Scientist: The target is the flagellar basal body rod protein FlgB from Stenotrophomonas.

Its sequence is: MEASTLDAVRLSMGLQQMRAELASSNIARAGAPGLRAHTLDFSRLEGLLTAYGEGRASAADLQQGLAELRALSPREGSTEASALGLDAQVAEMASASMNYQTLGDALSRQFSLMRLAVTGRS

The starting minibinder is: MKGMSTAEYLIYLLERSDVSGDSLEELYTFVENIHDLAEDVGAETVKQEAIEGMELVKAKIAE

Predicted starting complex, target first:
């Protein structure tokens, strides 16, 4: 497996985890009157993953993207959390969680194939 | 492939990986890289599988 593929998977799983956590936080905040929604801008890192998939981003770009992901922190936005729509936040959380878990499952499947390859060598 | 989400694309790349031709040392490095990935993103199930995988490959090398 290409080392850059693992960096792209790492970036994507980290992004999905932050998306799910942000949505979960905003659901909790929506339960309290007057609390503002927290926001994160994922567009640059999502664009980097798209560019990687199209062959327009390098392994070095992915390393820089991973550093940027580590620096991301939720910020309080101008929108009240209750105004986001509970259904939309639940859907966002579910989608991000599913993408994260699906990538994790794919990694686990690769371990199963590796175990078969290793045990079959003797 | 237009309309494929980033996650779907990455799963496609992972599933196309071929480990059958790798040496045991290359497989150990591969599993070690996944261990570091899983630790970084907090994927505990994958991390535990990577630990077991490293032990499996190490035992095979020692045979």
């Amino acid at each position: 497996m290409e080392a850059s593929t693992l960096d792209a998977v790492r970036l994507s799983m980290g992004l999905q985890q932050m998306r799910a956590e942000l949505a979960s936080s905003n659901i909790a905040r929506a339960g309290a009157p007057g609390l503002r929604a927290h926001t994160l801008d994922f567009s640059r890192l999502e664009g980097l993953l798209t560019a990687y998939g199209e062959g327009r981003a390098s392994a070095a770009d992915l390393q820089q993207g991973l550093a940027e992901l580590r620096a991301l922190s939720p910020r309080e936005g101008s929108t009240e959390a209750s105004a986001l729509g509970l259904d939309a936040q639940v859907a966002e959380m579910a989608s991000a969680s599913m993408n994260y878990q699906t990538l994790g499952d794919a990694l686990s499947r690769q371990f199963s194939l590796m175990r078969l390859a290793v045990t079959g060598r003797s | 492939m237009k309309g494929m989400s980033t996650a779907e694309y990455l799963i496609y790349l992972l599933e196309r990986s071929d480990v059958s031709g790798d040496s045991l040392e290359e497989l150990y490095t591969f599993v070690e890289n996944i261990h570091d990935l899983a630790e970084d993103v907090g994927a505990e199930t994958v991390k535990q599988e990577a630990i077991e995988g490293m032990e499996l490959v190490k035992a095979k090398i020692a045979e």

All structures and binding effects discussed here are inferred by computation rather than observed.

What happens with Asn33Glu in the binder's helix 2, together with Lys60Trp in helix 3?

Colleague: The mutant ranks worse, so the starting design remains the incumbent, our running best. Binder Asn33 only grazes target Leu6 and Arg10, while Lys60 lies against target Val118 and Arg121. The mutant cannot be placed reliably on the target, so its contacts are unknown, and neither change can be blamed alone.

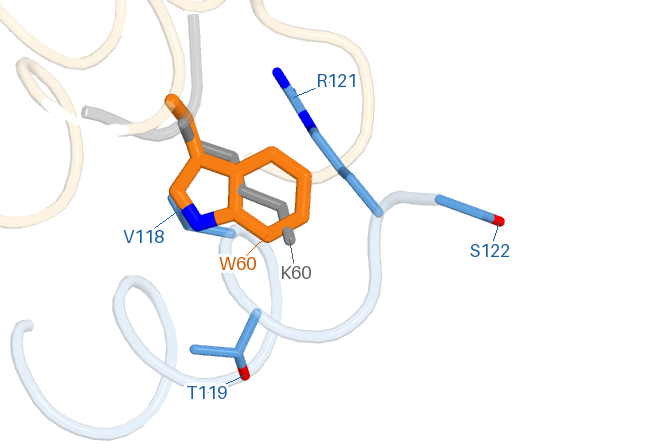
Lys60Trp near target Val118 and Arg121, with the old side chain gray, the new one orange and target residues blue. Each close-up shows one of several predicted models, with close polar atoms joined by dashes; some don't hold up in repeat predictions, and the text doesn't count them.

Scientist: What about Ser17Ile, in the loop after helix 1?

Colleague: Predicted binding is stronger, and this becomes the incumbent. The serine touches target Met1, whereas isoleucine rests against target Glu2. Nearby, binder Leu14 shifts from target Met1 to Thr5, though binder Leu13 and Leu24 lose some packing. A larger, branched hydrocarbon may cover the start of the target's helix better than a small polar group does.

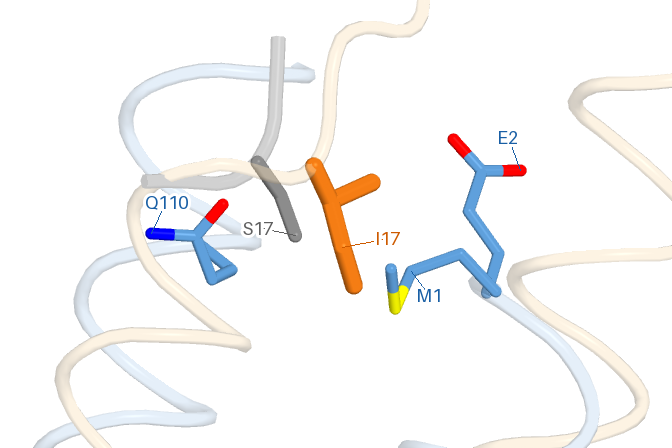
Ser17Ile beside target Met1, Glu2 and Gln110.

Scientist: On that background, how do Tyr9Ile in helix 1 and Val41Leu in helix 2 fare?

Colleague: Computed binding goes down, and neither is kept. Binder position 9 still touches target Gly53. Position 41 still meets target Met13 and Tyr100, with backbone hydrogen bonds to Gln17 and Tyr100. However, the backbone of binder Ala43 loses its hydrogen bond to target Tyr100. The longer leucine might nudge that loop, but the two changes are not separated.

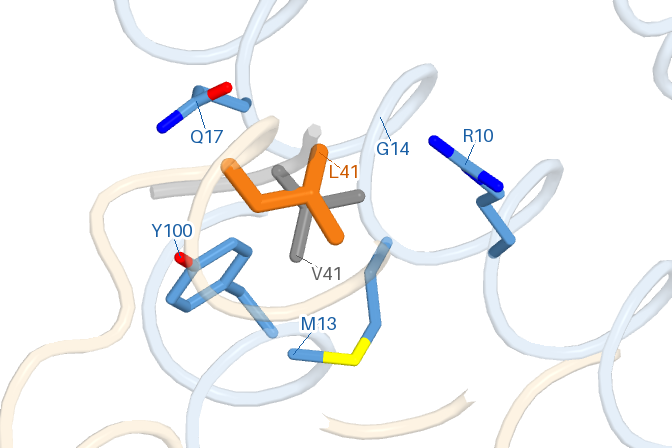
Val41Leu among target Arg10, Met13, Gln17 and Tyr100.

Scientist: And Glu49Tyr, in helix 3?

Colleague: It ranks worse than the incumbent. The glutamate sits against target Ser108 and Phe111 and hydrogen bonds to the serine. Tyrosine keeps both neighbours but loses the bond, which suggests that an aromatic ring cannot make up for a well-placed acceptor.

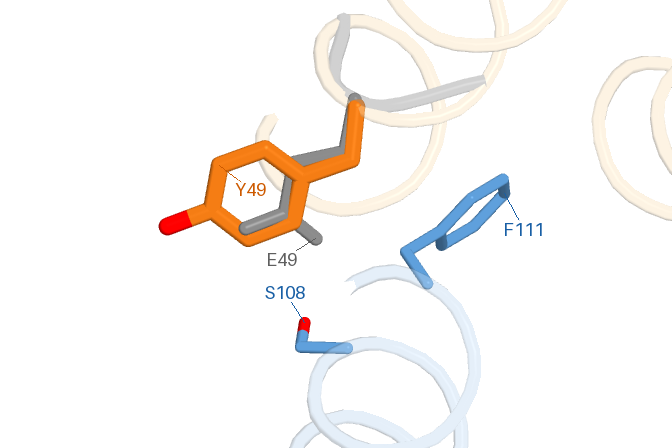
Glu49Tyr next to target Ser108 and Phe111.

Scientist: Suppose Leu14Phe in helix 1 comes with Phe30Ser in helix 2.

Colleague: Predicted binding is far weaker. Binder Leu14 nestles among target Thr5, Val9, Ala106 and Leu107, spanning two helices, and binder Phe30 covers target Leu6. No dependable arrangement emerges for the mutant. Crowding at 14 and lost hydrophobic surface at 30 are both plausible causes.

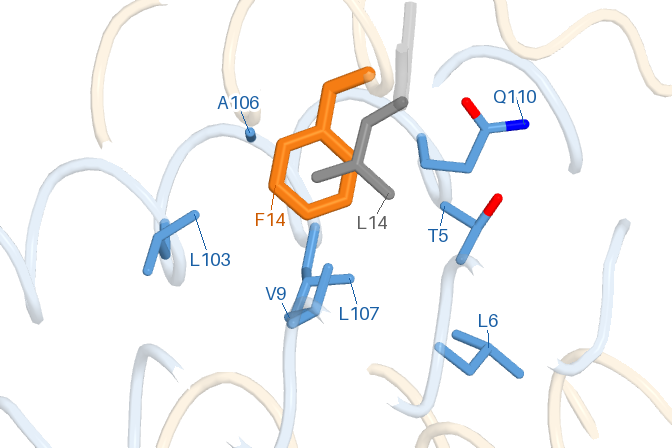
Leu14Phe among target Thr5, Val9, Ala106 and Leu107.

Scientist: What does Leu56Arg do in helix 3?

Colleague: Computed binding is about the same, so the incumbent stays. Leucine contacts target Arg115, Val118 and Thr119. Arginine keeps only Arg115, bringing two positive charges close, while the backbone of binder Ser20 gains a hydrogen bond to target Arg121. That gain may offset what otherwise looks like a poor exchange.

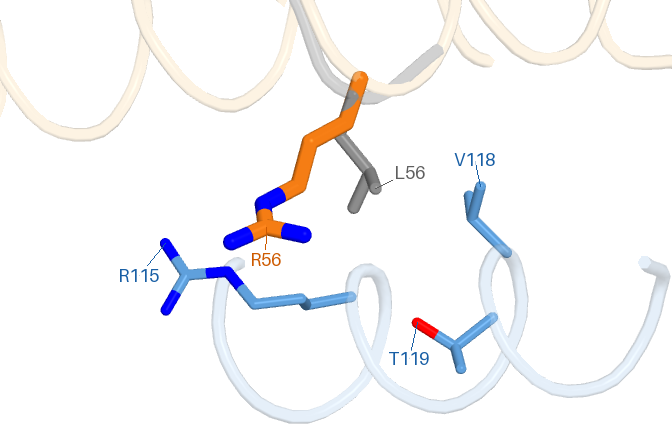
Leu56Arg alongside target Arg115, Val118 and Thr119.

Scientist: How about Asp18Leu, in the loop between helices 1 and 2?

Colleague: It ranks about level with the incumbent and is not adopted. The aspartate only brushes target Glu2, and leucine finds no lasting partner on the target. A hydrophobic side chain presumably adds little where it has nothing to bury itself against.

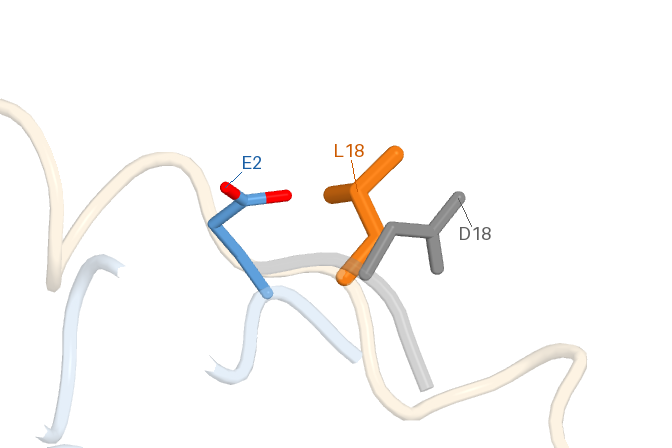
Asp18Leu shown with target Glu2.

Scientist: What comes of Leu37His, in helix 2?

Colleague: Computed binding goes down sharply. The leucine fits against target Leu6, Val9 and Arg10, whose long side chain offers hydrocarbon surface as well as charge. With histidine, the binder's placement is uncertain. A flat, polar ring is probably a poor match for this greasy patch.

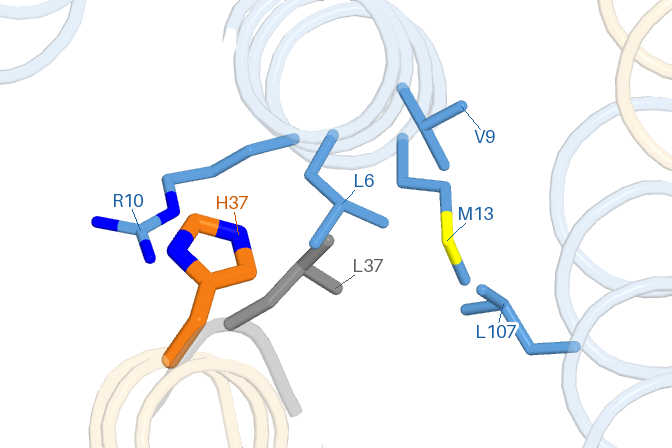
Leu37His, laid onto the earlier design's pose, with target Leu6, Val9, Arg10 and Leu107.

Scientist: Back in helix 3, what about Glu49Ile?

Colleague: Predicted binding is weaker. Isoleucine retains contact with target Phe111 but loses both the packing and the hydrogen bond with target Ser108. Contacts appear elsewhere, including binder Val57 against target Val118, without rescuing it. As with tyrosine, the missing polar link is a likely cost.

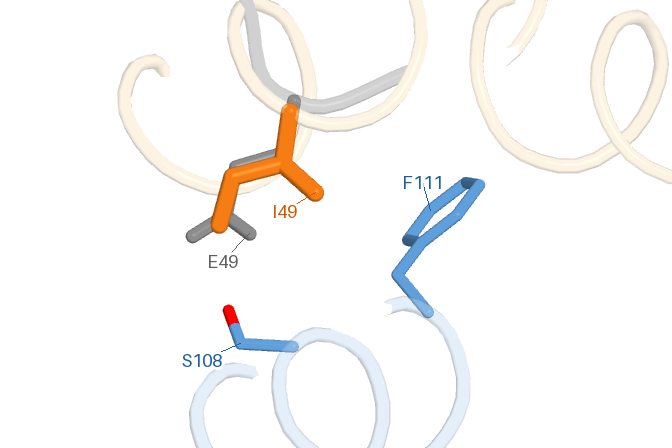
Glu49Ile beside target Ser108 and Phe111.

Scientist: Take Leu10Ala in helix 1 with Gly42Asp in the loop after helix 2.

Colleague: Predicted binding is essentially unchanged, and the incumbent stands. Leucine reaches target Ala8, Val9 and Leu103, while alanine reaches only Val9. Position 42 stays at the fringe, near target Tyr100. Meanwhile, binder Thr6 gains target Glu46, and binder Tyr9 meets target Thr50 and hydrogen bonds to Glu54. Helix 1 may settle differently and recover what the smaller side chain gives up.

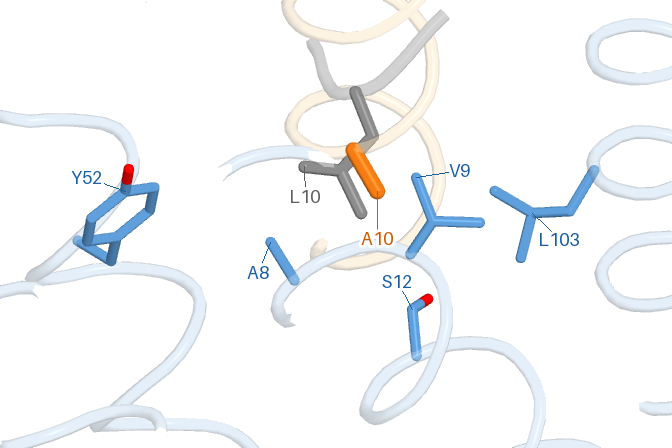
Leu10Ala with target Ala8, Val9, Tyr52 and Leu103.

Scientist: How does Asp40His, in helix 2, compare?

Colleague: That mutant ranks worse. Aspartate forms a salt bridge with target Arg10, whereas histidine merely leans on it. Histidine is mostly uncharged at neutral pH, so the loss of charge attraction is a reasonable explanation.

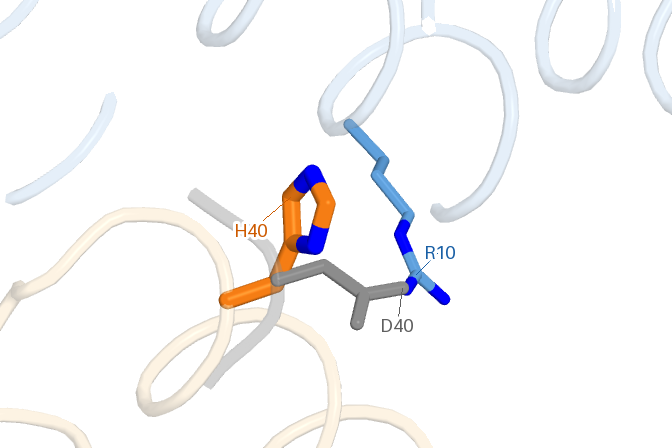
Asp40His next to target Arg10.

Scientist: And Glu49Lys in helix 3?

Colleague: Computed binding goes down a long way. The mutant has no trustworthy docked structure, so any reason is conjecture. Lysine reverses the charge and cannot accept a hydrogen bond from target Ser108 as glutamate can. Aromatic, branched and positive replacements all trail glutamate here.

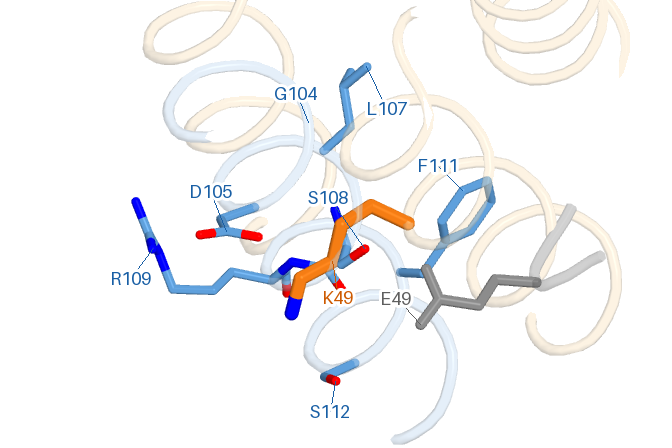
Glu49Lys, laid onto the earlier design's pose, near target Ser108, Arg109 and Phe111.

Scientist: What is the effect of Leu24Tyr, early in helix 2?

Colleague: It ranks far worse. In the incumbent, the leucine rests against target Arg121, and with tyrosine the complex is not predicted with confidence. That modest contact does not explain so large a drop.

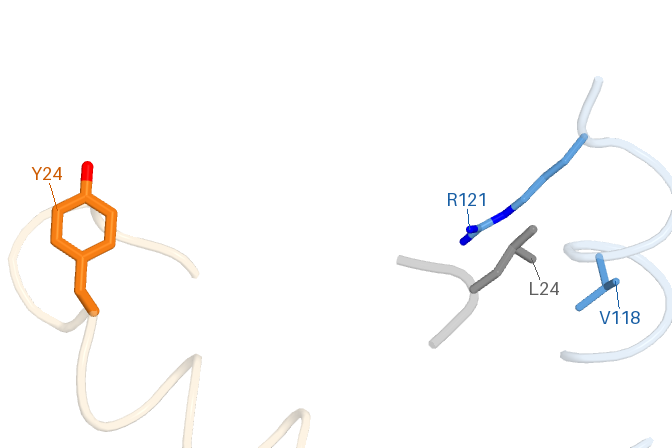
Leu24Tyr, laid onto the earlier design's pose, beside target Val118 and Arg121.

Scientist: Further along helix 2, what about Phe30Tyr?

Colleague: Computed binding goes up, and Tyr30 joins Ile17 in the incumbent. Phenylalanine touches target Leu6. Tyrosine preserves that contact, adds target Glu2 and hydrogen bonds to target Gln110. It seems to suit a spot where hydrophobic surface borders a polar partner. The gain comes even though binder Asp40 loses its salt bridge to target Arg10 in this model.

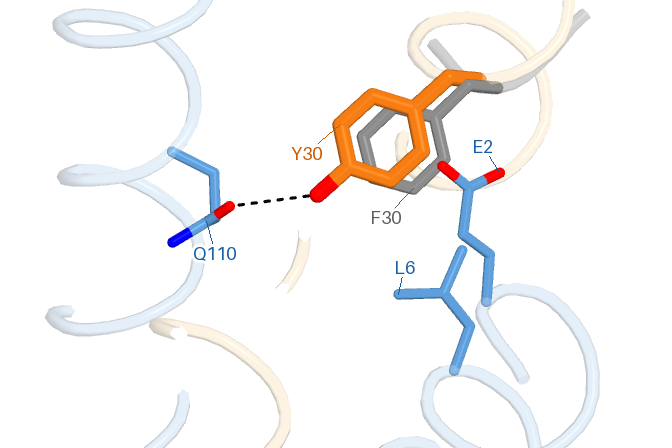
Phe30Tyr with target Glu2, Leu6 and Gln110.

Scientist: One helical turn on, how does Ile34Trp fare?

Colleague: Predicted binding is much weaker. Isoleucine sits between target Leu6 and Phe111, while tryptophan leaves Leu6 and meets target Leu107, Gln110 and Phe111. Binder Val46 and Ala50 both lose target Phe111, and binder Leu24 loses target Arg121. Despite some gains elsewhere, the bulky ring appears to disrupt its neighbours' packing.

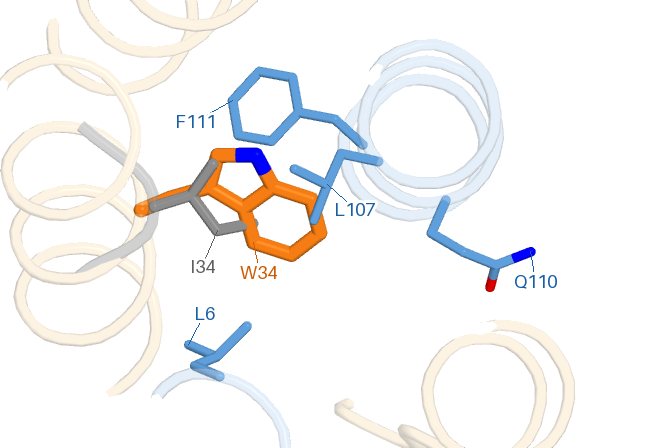
Ile34Trp among target Leu6, Leu107, Gln110 and Phe111.

Scientist: What happens with Leu37Tyr in the same helix?

Colleague: The mutant ranks far worse. The incumbent's leucine is surrounded by target Leu6, Val9, Arg10 and Leu107, and the tyrosine version yields no reliable binding geometry. As with histidine, a rigid ring bearing a polar group probably fits this pocket badly.

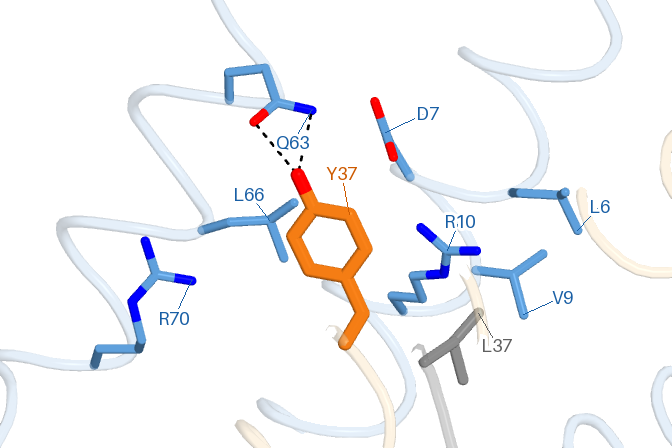
Leu37Tyr shown with target Leu6, Asp7, Val9 and Arg10.

Scientist: Suppose Leu10Ala in helix 1 is paired with Asp22Met, in the loop before helix 2.

Colleague: Predicted binding is stronger, and both changes enter the incumbent. Binder Asp22 lies close to target Glu2, another negative charge. Methionine removes that repulsion and lies against Glu2, keeping the backbone hydrogen bond to target Arg121. Ala10 again retains only target Val9, while binder Ile11, Leu13 and Leu14 gain target Leu103, Tyr52 and Gln110, respectively. The neutral result for Leu10Ala with Gly42Asp hints that methionine matters, but neither change appears alone, so the credit belongs to the pair.

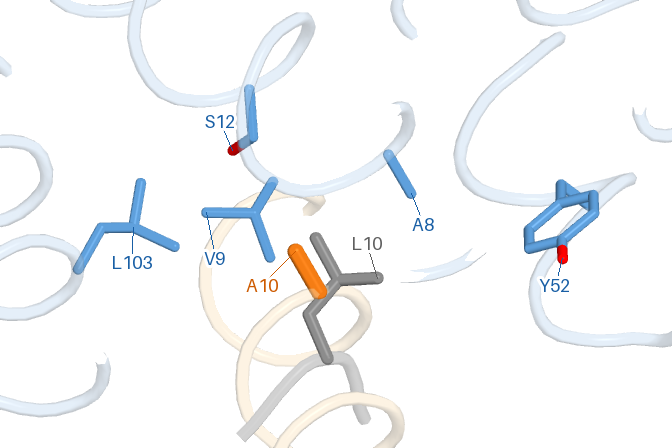
Leu10Ala near target Ala8, Val9, Tyr52 and Leu103.

Scientist: How about Leu37Met in helix 2?

Colleague: Computed binding goes down. Methionine holds on to target Val9, Arg10 and Leu107 but loses Leu6, and binder Tyr30 loses its packing against target Gln110. The penalty is milder than for either ring, which suggests that a flexible hydrophobic chain is partly tolerated, though leucine's branched shape fills the space better.

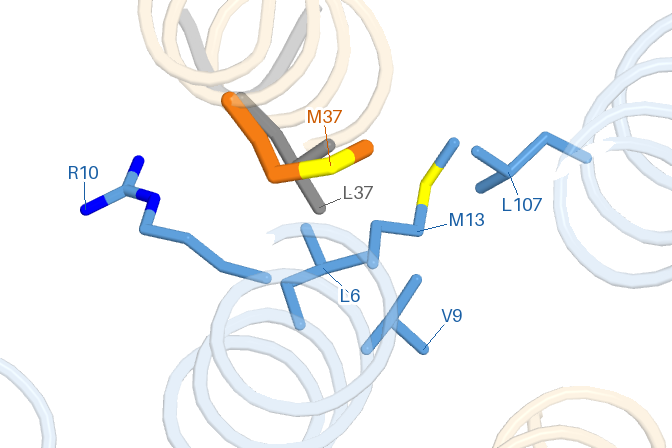
Leu37Met among target Leu6, Val9, Arg10 and Leu107.

Scientist: And Glu15Gln in helix 1, together with Ala50Gln in helix 3?

Colleague: The pair ranks worse and is not kept. Binder Glu15 forms a salt bridge with target Arg109, which the neutral glutamine hardly contacts. Binder Ala50 sits against target Phe111, but Gln50 only skims it, and binder Val31 and Ile34 lose that ring as Glu52 gains it. The cost could come from the lost charge pair, the rearranged packing or both.

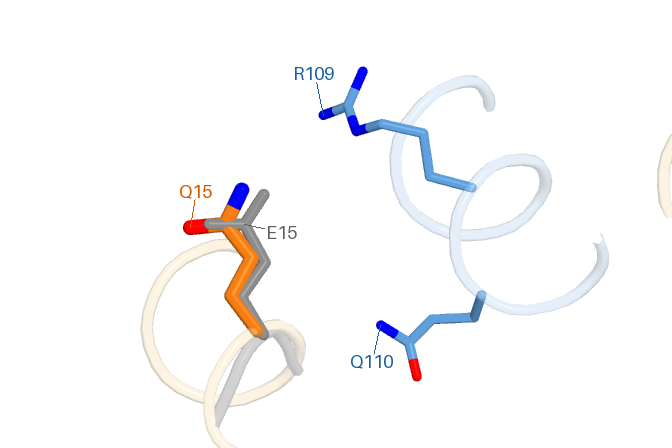
Glu15Gln beside target Arg109 and Gln110.

Scientist: Which design comes out best overall?

Colleague: The one carrying Leu10Ala, Ser17Ile, Asp22Met and Phe30Tyr. It ranks far better than the start, and its interface is predicted with confidence.

Its sequence is: MKGMSTAEYAIYLLERIDVSGMSLEELYTYVENIHDLAEDVGAETVKQEAIEGMELVKAKIAE

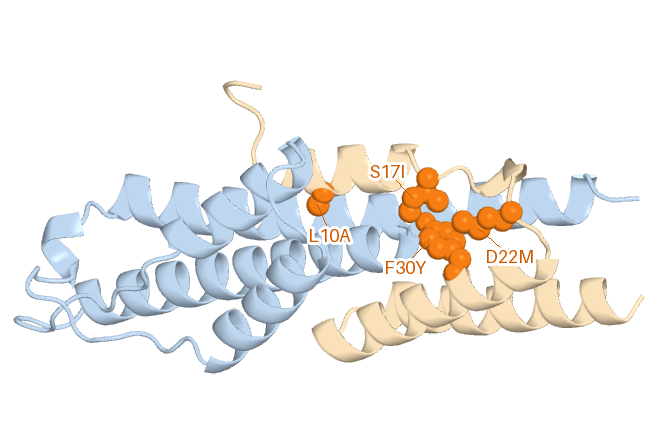
The whole final complex, with the target pale blue, the binder pale orange and side chains that differ from the start as orange spheres.

Scientist: So what does this target want from a binder?

Colleague: The predictions favor a closely fitted hydrophobic core against target Leu6, Val9, Leu107 and Phe111. On the binder, that means leucine at 37 and isoleucine at 34, and probably Leu14 and a small Ala50, although the evidence for those two comes from paired changes. Leucine is also preferred to tyrosine at 24, beside target Arg121.

Around that core, they favor matched polar groups: binder Tyr30 for target Gln110, binder Glu49 for target Ser108, and binder Asp40 for target Arg10 and Arg70, both of which it pairs with in the final model. Binder Glu15 opposite target Arg109 looks worth keeping too. Near target Glu2, the binder's loop does best with isoleucine at 17 and with methionine at 22, the latter in company with Ala10. Binder positions 18 and 56 tolerate the replacements tried.

The things to avoid, by these predictions, are rings at binder positions 24, 34 and 37, trading away the acids at 40 and 49, and especially a positive charge at 49.